# Binder design against pyruvate kinase

The target is pyruvate kinase from Bacilli, possibly a single domain of it: MKKTKIVCTLGPSSDTVEMLVKMINAGMNVARFNFSHGDHEEHHQKVLNLREAMKITGKTIGILLDTKGPEIRTHDMATPEVLLEEGKSVDISTKEVAGTAEKFSITYAELIDDIHVGSKILIDDGLVELEVTGIDKEAGLIHNKILNTGVLKSKKVLSYLTSASTCRE

The starting minibinder is: MIFEGKEYKPDKKEMEVEVEPGKEMEQGLKAMIEFVEKNYDVEDSLNVHFLSEYQQVFELNDGKKLLLLVTSDNKAKLFTLKQ

In silico complex, binder last:
Amino acid sequence: MKKTKIVCTLGPSSDTVEMLVKMINAGMNVARFNFSHGDHEEHHQKVLNLREAMKITGKTIGILLDTKGPEIRTHDMATPEVLLEEGKSVDISTKEVAGTAEKFSITYAELIDDIHVGSKILIDDGLVELEVTGIDKEAGLIHNKILNTGVLKSKKVLSYLTSASTCRE
Amino acid sequence: MIFEGKEYKPDKKEMEVEVEPGKEMEQGLKAMIEFVEKNYDVEDSLNVHFLSEYQQVFELNDGKKLLLLVTSDNKAKLFTLKQ
Repeated sequence: MKKTKIVCTLGPSSDTVEMLVKMINAGMNVARFNFSHGDHEEHHQKVLNLREAMKITGKTIGILLDTKGPEIRTHDMATPEVLLEEGKSVDISTKEVAGTAEKFSITYAELIDDIHVGSKILIDDGLVELEVTGIDKEAGLIHNKILNTGVLKSKKVLSYLTSASTCRE
Repeated sequence: MIFEGKEYKPDKKEMEVEVEPGKEMEQGLKAMIEFVEKNYDVEDSLNVHFLSEYQQVFELNDGKKLLLLVTSDNKAKLFTLKQ
């Protein structure tokens, strides 16, 4: 039997814990965030509010980042192109570094708080796809498996798909 | 109504159901989902914009928009929108 996912775009009228609880109970499955009028700190606060609403309702909600607003981008690479090879690992650092095939950073350090093991990270319109394999908050590292061979470049757009229920509480 | 900077008007009423006080959004949304799944091609997902507890806009895959409106007479009404 087909089961339709209800994807709700969050905004000022729907980003409070109280309203999110009502939306979850009404059938929301995925929260779609829009950066158009907010910054990364506002995005993080909306994720925290969703986590609280999930705790209150006992239900699992996915997160979808809408890349039409302020974008998350890779920082600069140490070389013009960095080859990532399928089946190997790469870390995303919360501290800015010149990117290599072993480690790179992004303009949204709080990503480490939004994701869990199994989350998908897409870079450069999906030309590079990663799966999160571990999270080390003390070291500020997200460990990833590279799902396809591709070239990682400076200042390319990143998006992610994750479930908010896997954040530690 | 104005949505994403453009003016829209309700056009055709597609559905109307009675809803219980205190459960208006839940029951309206559930009835709308059932109606839309039966009468439209919705693939794997429906995109919903929550304007308020009483007004939601659905975007279908072809760009058509529907308005779900809860009115003071305890009914949930679904309209097509035209610009």

All structures and binding outcomes here are computer predictions, not laboratory measurements.

1. Where is a binder with glutamate 26 to tryptophan, isoleucine 33 to methionine and glutamate 43 to arginine predicted to land relative to the starting design? Below it. Originally, the binder's first helix rests Glu26 against target Ala26 and Ile33 against target Ile6, while Glu43, in a loop, grazes target Thr4. The variant cannot be placed reliably on the target. Tryptophan may be too bulky for its site, but any of the replacements could be responsible.

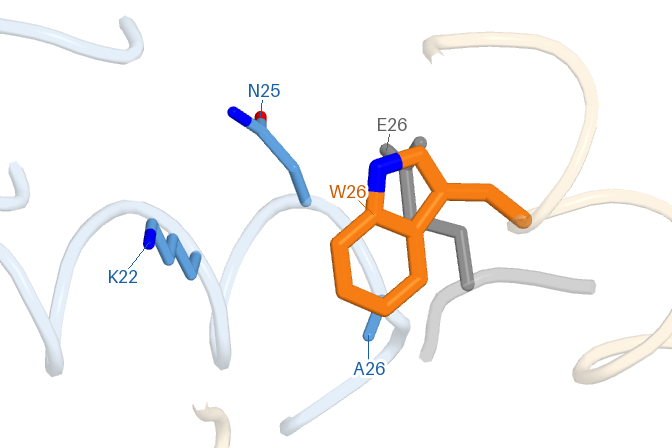
Glutamate 26 to tryptophan, overlaid on the starting pose near target Lys22, Asn25 and Ala26, with the old side chain gray, the new one orange and target residues blue. Here and below, any dashes link polar atoms that lie close in one sampled model; the description keeps to bonds found in a majority of the models.

2. With glutamine 56 to phenylalanine, would the binder be expected to lose grip on the target? No, its predicted grip tightens greatly. Gln56, on the binder's fifth strand, has no lasting contact, whereas Phe56 just reaches target Met23. Elsewhere, binder Glu26 trades contact with target Ala26 for a hydrogen bond to Asn25. Binder Glu37 leaves target Thr4 for a salt bridge with Lys2, binder Glu43 gains a backbone hydrogen bond to that threonine, and binder Glu53 loses its salt bridge with target Lys22. The ring's light touch hardly explains so large a gain, so it may also settle the binder's neighboring nonpolar side chains. This variant becomes the current lead.

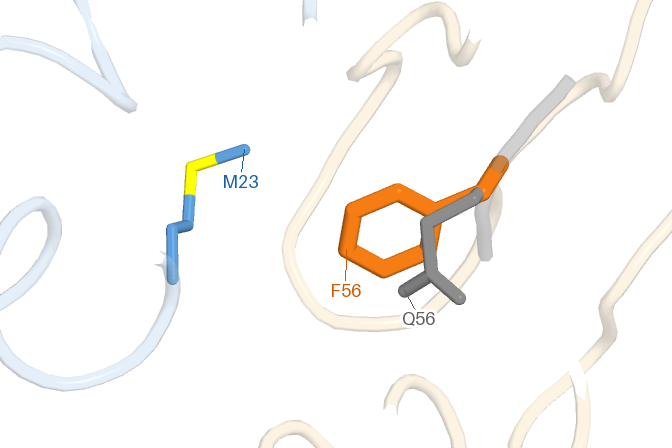
Glutamine 56 to phenylalanine, shown with target Met23.

3. Are lysine 30 to threonine, leucine 46 to phenylalanine and phenylalanine 50 to methionine together harmful or helpful to the modelled complex? Harmful. On the binder's first helix, Lys30 lies against target Ala26, while Thr30 only brushes it and Asn25. On the fourth strand, Phe46 keeps leucine's contacts and adds target Thr4. Met50 keeps the backbone bond to target Thr9 and contact with Ser14, Met19 and Met23, but loses Ser13. Binder Glu26 also lets go of target Asn25. These losses may outweigh firmer contacts from binder Glu53 and Phe56, though no replacement can be singled out.

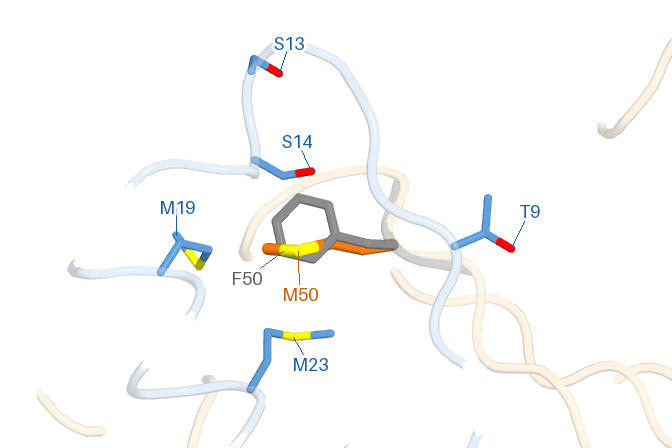
Phenylalanine 50 to methionine, shown with target Thr9, Ser13, Ser14, Met19 and Met23.

4. Would glutamate 43 to aspartate help or hurt the predicted interaction? Neither, really. Both versions of this binder loop make a backbone hydrogen bond to target Thr4, which plausibly survives because it does not depend on side-chain length. Binder Glu37 loses its salt bridge with target Lys2 at no evident cost. The current lead stays.

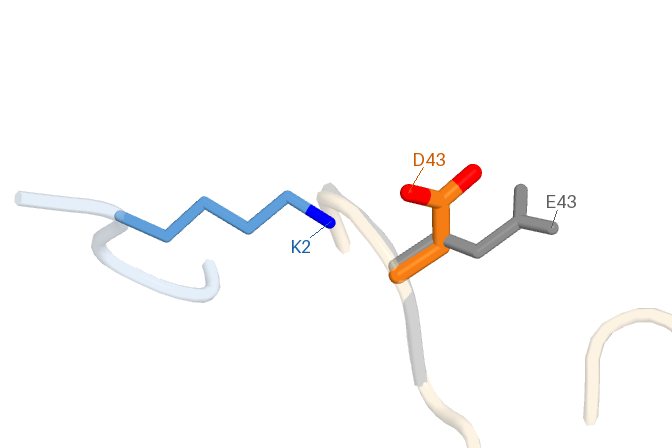
Glutamate 43 to aspartate, shown with target Lys2.

5. Where does the methionine 25 to arginine variant land in predicted binding, relative to the current lead? Far below it. Met25, on the binder's first helix, nestles against target Met19 and Lys22, and with arginine no dependable arrangement emerges. The likely reason is that a positive charge suits neither the oily methionine nor the similarly charged lysine.

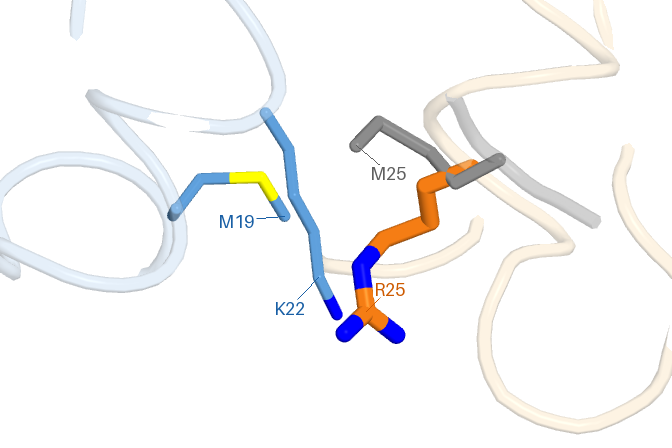
Methionine 25 to arginine, shown with target Met19 and Lys22.

6. Would methionine 15 to lysine, glutamate 37 to lysine and glutamate 43 to aspartate loosen the binder's modelled grip? No, they tighten it. Binder position 15, on the third strand, has no steady contact before or after, and Asp43 keeps the backbone bond to target Thr4. On the first helix, Lys37 gives up glutamate's salt bridge with target Lys2 and only skims Thr4 and Ile6. Meanwhile, binder Leu29 and Phe56 settle against target Met23. That snugger fit may be the benefit, since contacts at the replaced positions do not explain it. All three replacements enter the current lead.

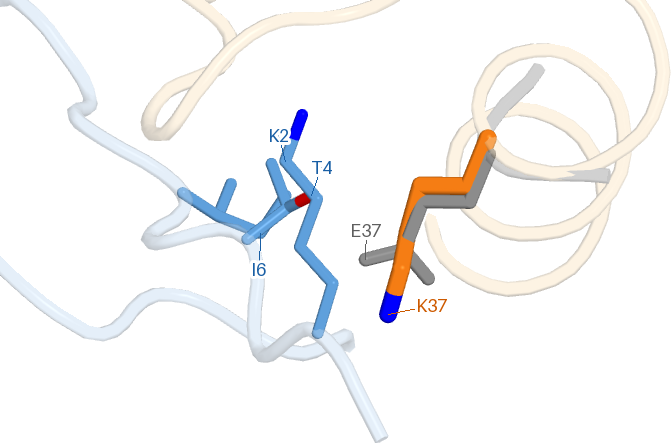
Glutamate 37 to lysine, shown with target Lys2, Thr4 and Ile6.

7. Is aspartate 44 to glutamine predicted to be harmful or helpful to the complex? It is roughly neutral. This binder loop residue bonds backbone to backbone with target Lys5 in either form, suggesting that its charge is dispensable here. Binder Lys37 leans more firmly on target Ile6, but the current lead is unchanged.

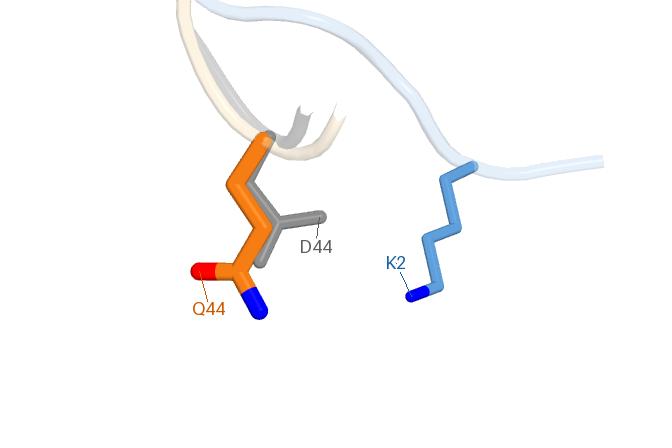
Aspartate 44 to glutamine, shown with target Lys2.

8. Would glutamate 26 to valine with aspartate 44 to serine help or hurt the modelled interaction? They hurt it badly. In the current lead, Glu26 lies against target Lys22 and Asn25 and hydrogen-bonds to the latter, while Asp44 pairs with the backbone of target Lys5. The variant has no trustworthy placement. Valine cannot make glutamate's hydrogen bond, and serine could alter the loop, but this step cannot separate those possibilities.

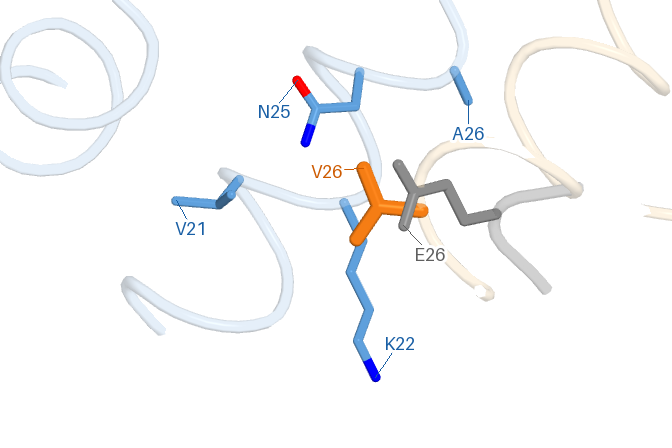
Glutamate 26 to valine, overlaid on the earlier pose near target Val21, Lys22, Asn25 and Ala26.

9. Where do the predictions put leucine 46 to lysine relative to the current lead? Far below it. Binder Leu46 joins the fourth strand to target Lys5 and Val7 through backbone hydrogen bonds, and its side chain covers target Ile6. With lysine, the binder's position becomes uncertain. Lysine could make the same backbone bonds, so the trouble is probably a charge forced into a nonpolar spot.

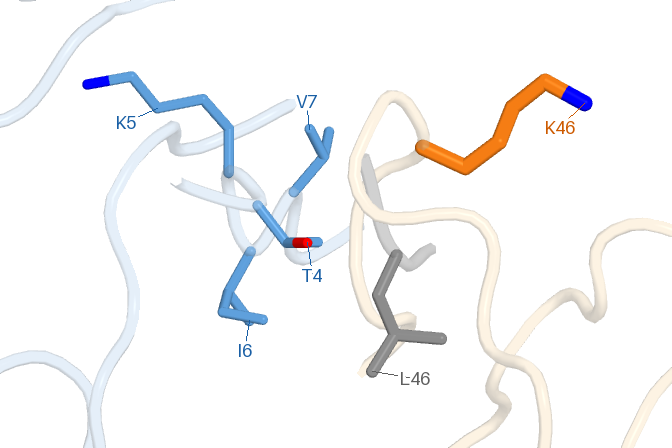
Leucine 46 to lysine, overlaid on the earlier pose near target Thr4, Lys5, Ile6 and Val7.

10. If aspartate 43 to glutamate were made, would the binder lose grip? No, its predicted grip stays about the same. The binder loop keeps its backbone hydrogen bond to target Thr4. As in step 4, the two acids appear interchangeable, and Asp43 remains in the current lead.

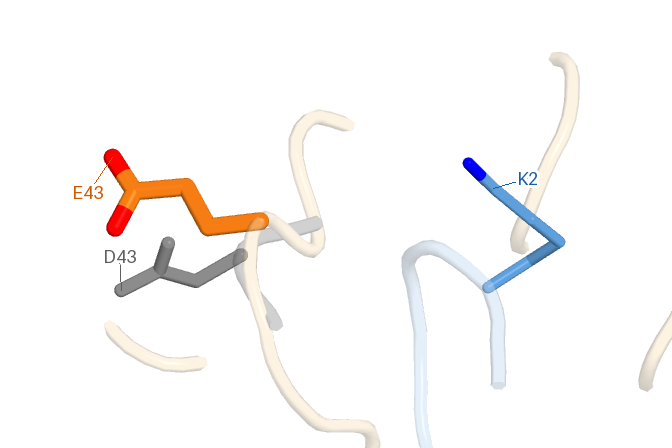
Aspartate 43 to glutamate, shown with target Lys2.

11. Is glutamate 53 to phenylalanine harmful or helpful to the computed complex? Harmful. Glu53, in a binder loop, only grazes target Met19, and Phe53 presses against it. However, binder Leu29 and Phe56 both lose their hold on target Met23, and binder Glu26 loses its hydrogen bond to target Asn25. The ring seems to gain its own contact by shifting the surrounding interface.

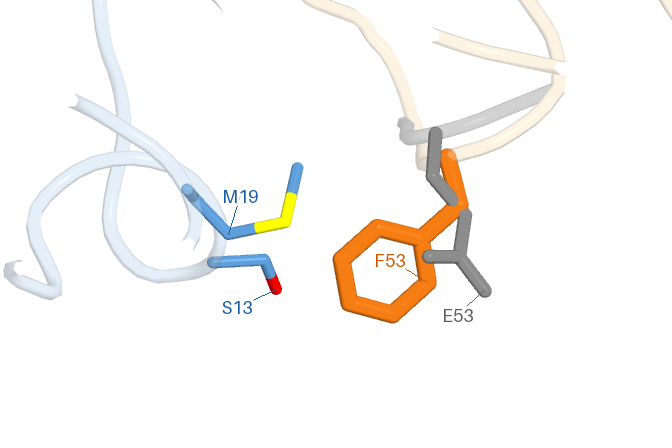
Glutamate 53 to phenylalanine, shown with target Ser13 and Met19.

12. Would glutamate 26 to asparagine with phenylalanine 56 to glutamine be expected to help or hurt binding? They hurt it severely. Binder Glu26 meets target Lys22 and Asn25, and binder Phe56 covers target Met23, but the variant yields no credible complex. Undoing the large gain of step 2 probably contributes, and the shorter asparagine may add to the damage.

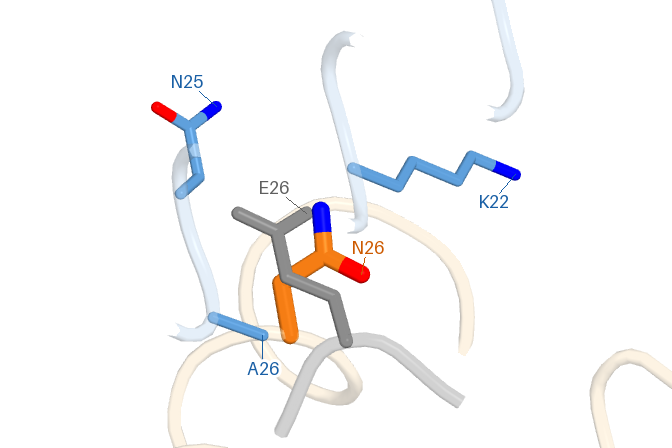
Glutamate 26 to asparagine, overlaid on the earlier pose near target Lys22, Asn25 and Ala26.

13. Where is the glutamate 26 to tyrosine variant predicted to land against the current lead? Far below it. Binder Glu26 fits against target Lys22 and Asn25, whereas tyrosine leaves the binder without a reliable placement. This time position 26 alone is responsible. A large, rigid ring probably does not fit between the binder's helix and the target's, which would also be consistent with tryptophan in step 1.

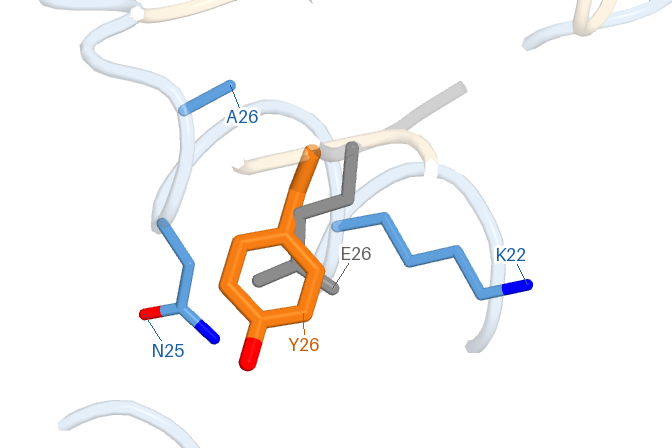
Glutamate 26 to tyrosine, shown with target Lys22, Asn25 and Ala26.

14. With glutamate 26 to valine and lysine 37 to leucine, would the binder lose grip? No, its grip is predicted to tighten. Binder Val26 gives up the hydrogen bond to target Asn25, but still touches Lys22 and Asn25 and adds Ala26. Binder Leu37 sits firmly on target Thr4 and Ile6, which lysine only skimmed. Binder Asp44 gains a salt bridge with target Lys2, while binder Val42 slips off Thr4. Better nonpolar contact at both ends of the helix is a plausible cause, though neither replacement is tested alone. Valine is evidently acceptable here, so step 8 may reflect Ser44 or the absence of Leu37. Both replacements join the current lead.

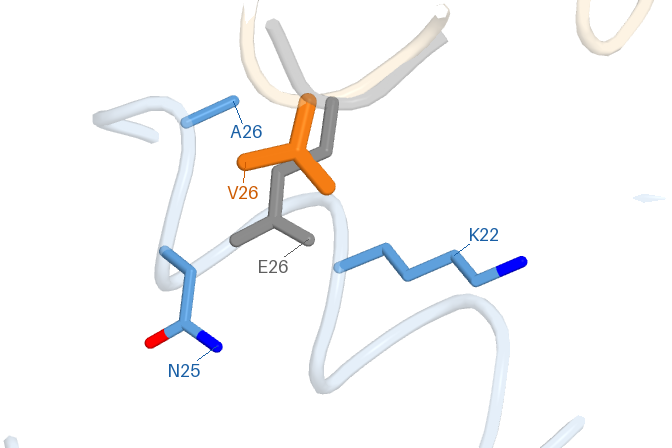
Glutamate 26 to valine, shown with target Lys22, Asn25 and Ala26.

15. Are valine 26 to asparagine, leucine 37 to valine and leucine 46 to glutamine harmful or helpful to the predicted complex? Very harmful. Binder Val26 rests on the target's helix, and binder Leu37 and Leu46 both cover target Ile6. The variant cannot be positioned with confidence. Two nonpolar side chains turn polar and another shortens, and any of these could matter. Gln46 is a reasonable suspect given step 9.

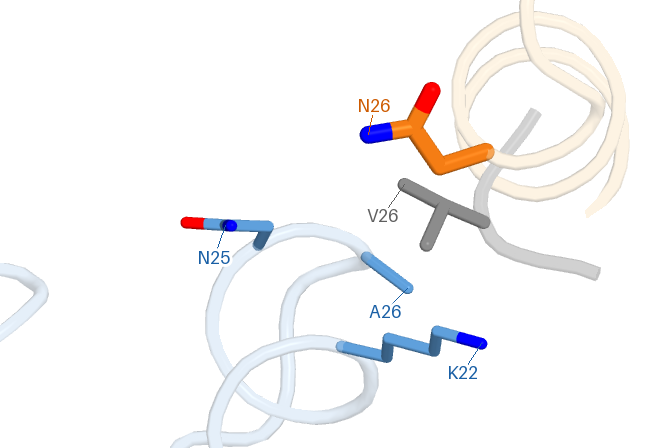
Valine 26 to asparagine, overlaid on the earlier pose near target Lys22, Asn25 and Ala26.

16. Would leucine 29 to histidine with leucine 46 to alanine help or hurt the modelled interaction? They hurt it greatly. Leu29, on the binder's first helix, lies against target Met23 and Ala26, and binder Leu46 shields target Ile6. No convincing complex remains. Histidine brings polarity to one nonpolar patch and alanine probably leaves a gap at the other, but their shares are unknown.

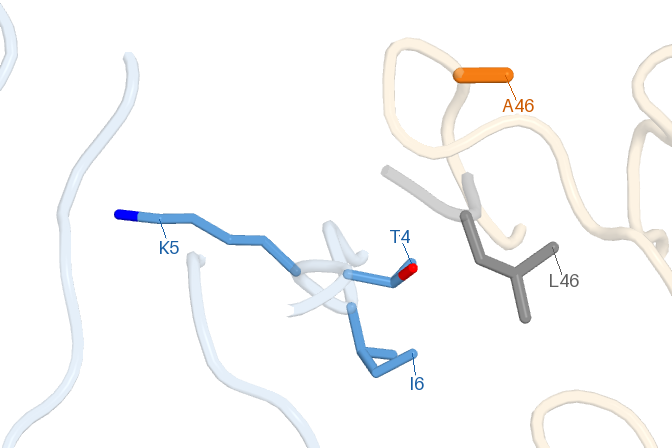
Leucine 46 to alanine, overlaid on the earlier pose near target Thr4, Lys5 and Ile6.

The best design overall comes from step 14 and carries Lys15, Val26, Leu37, Asp43 and Phe56. It has a confidently modelled interface and is predicted to bind far better than the starting design.

Its sequence is: MIFEGKEYKPDKKEKEVEVEPGKEMVQGLKAMIEFVLKNYDVDDSLNVHFLSEYQFVFELNDGKKLLLLVTSDNKAKLFTLKQ

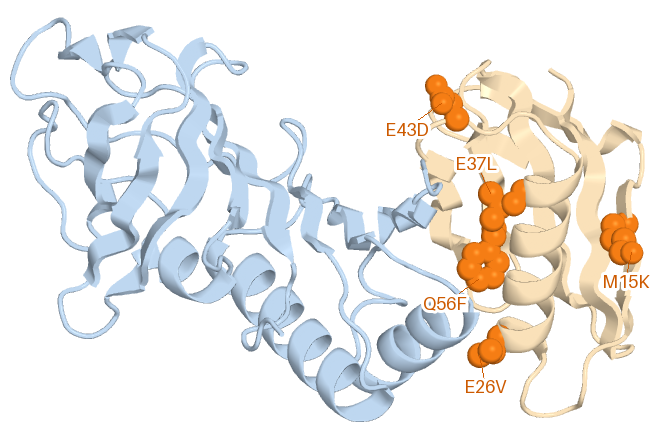
The whole final complex, with the target pale blue, the binder pale orange and side chains that differ from the start as orange spheres.

For this target, the predictions favor backbone pairing flanked by well-fitted nonpolar side chains. Binder Asp44, Leu46, Val48 and Phe50 hydrogen-bond along target Lys5, Val7 and Thr9, while binder Ile33, Leu37 and Leu46 cover target Ile6. Position 46 appears to need a sizable nonpolar side chain: lysine alone is very damaging, and glutamine and alanine appear only in much poorer designs.

Against the target's helix, around Met19, Lys22, Met23 and Ala26, the predictions favor binder Met25, Leu29, Phe50 and Phe56, with the last giving the clearest gain from a single replacement. Binder position 26 accepts glutamate or, alongside Leu37, compact valine. The loop is more forgiving, taking either acid at 43 and aspartate or glutamine at 44, although both aspartates form salt bridges with target Lys2 in the final model.

The predictions argue against a positive charge at binder position 25 or 46 and an aromatic ring at 26 or 53. An added contact seems to be worth little if it costs the fit around target Met23.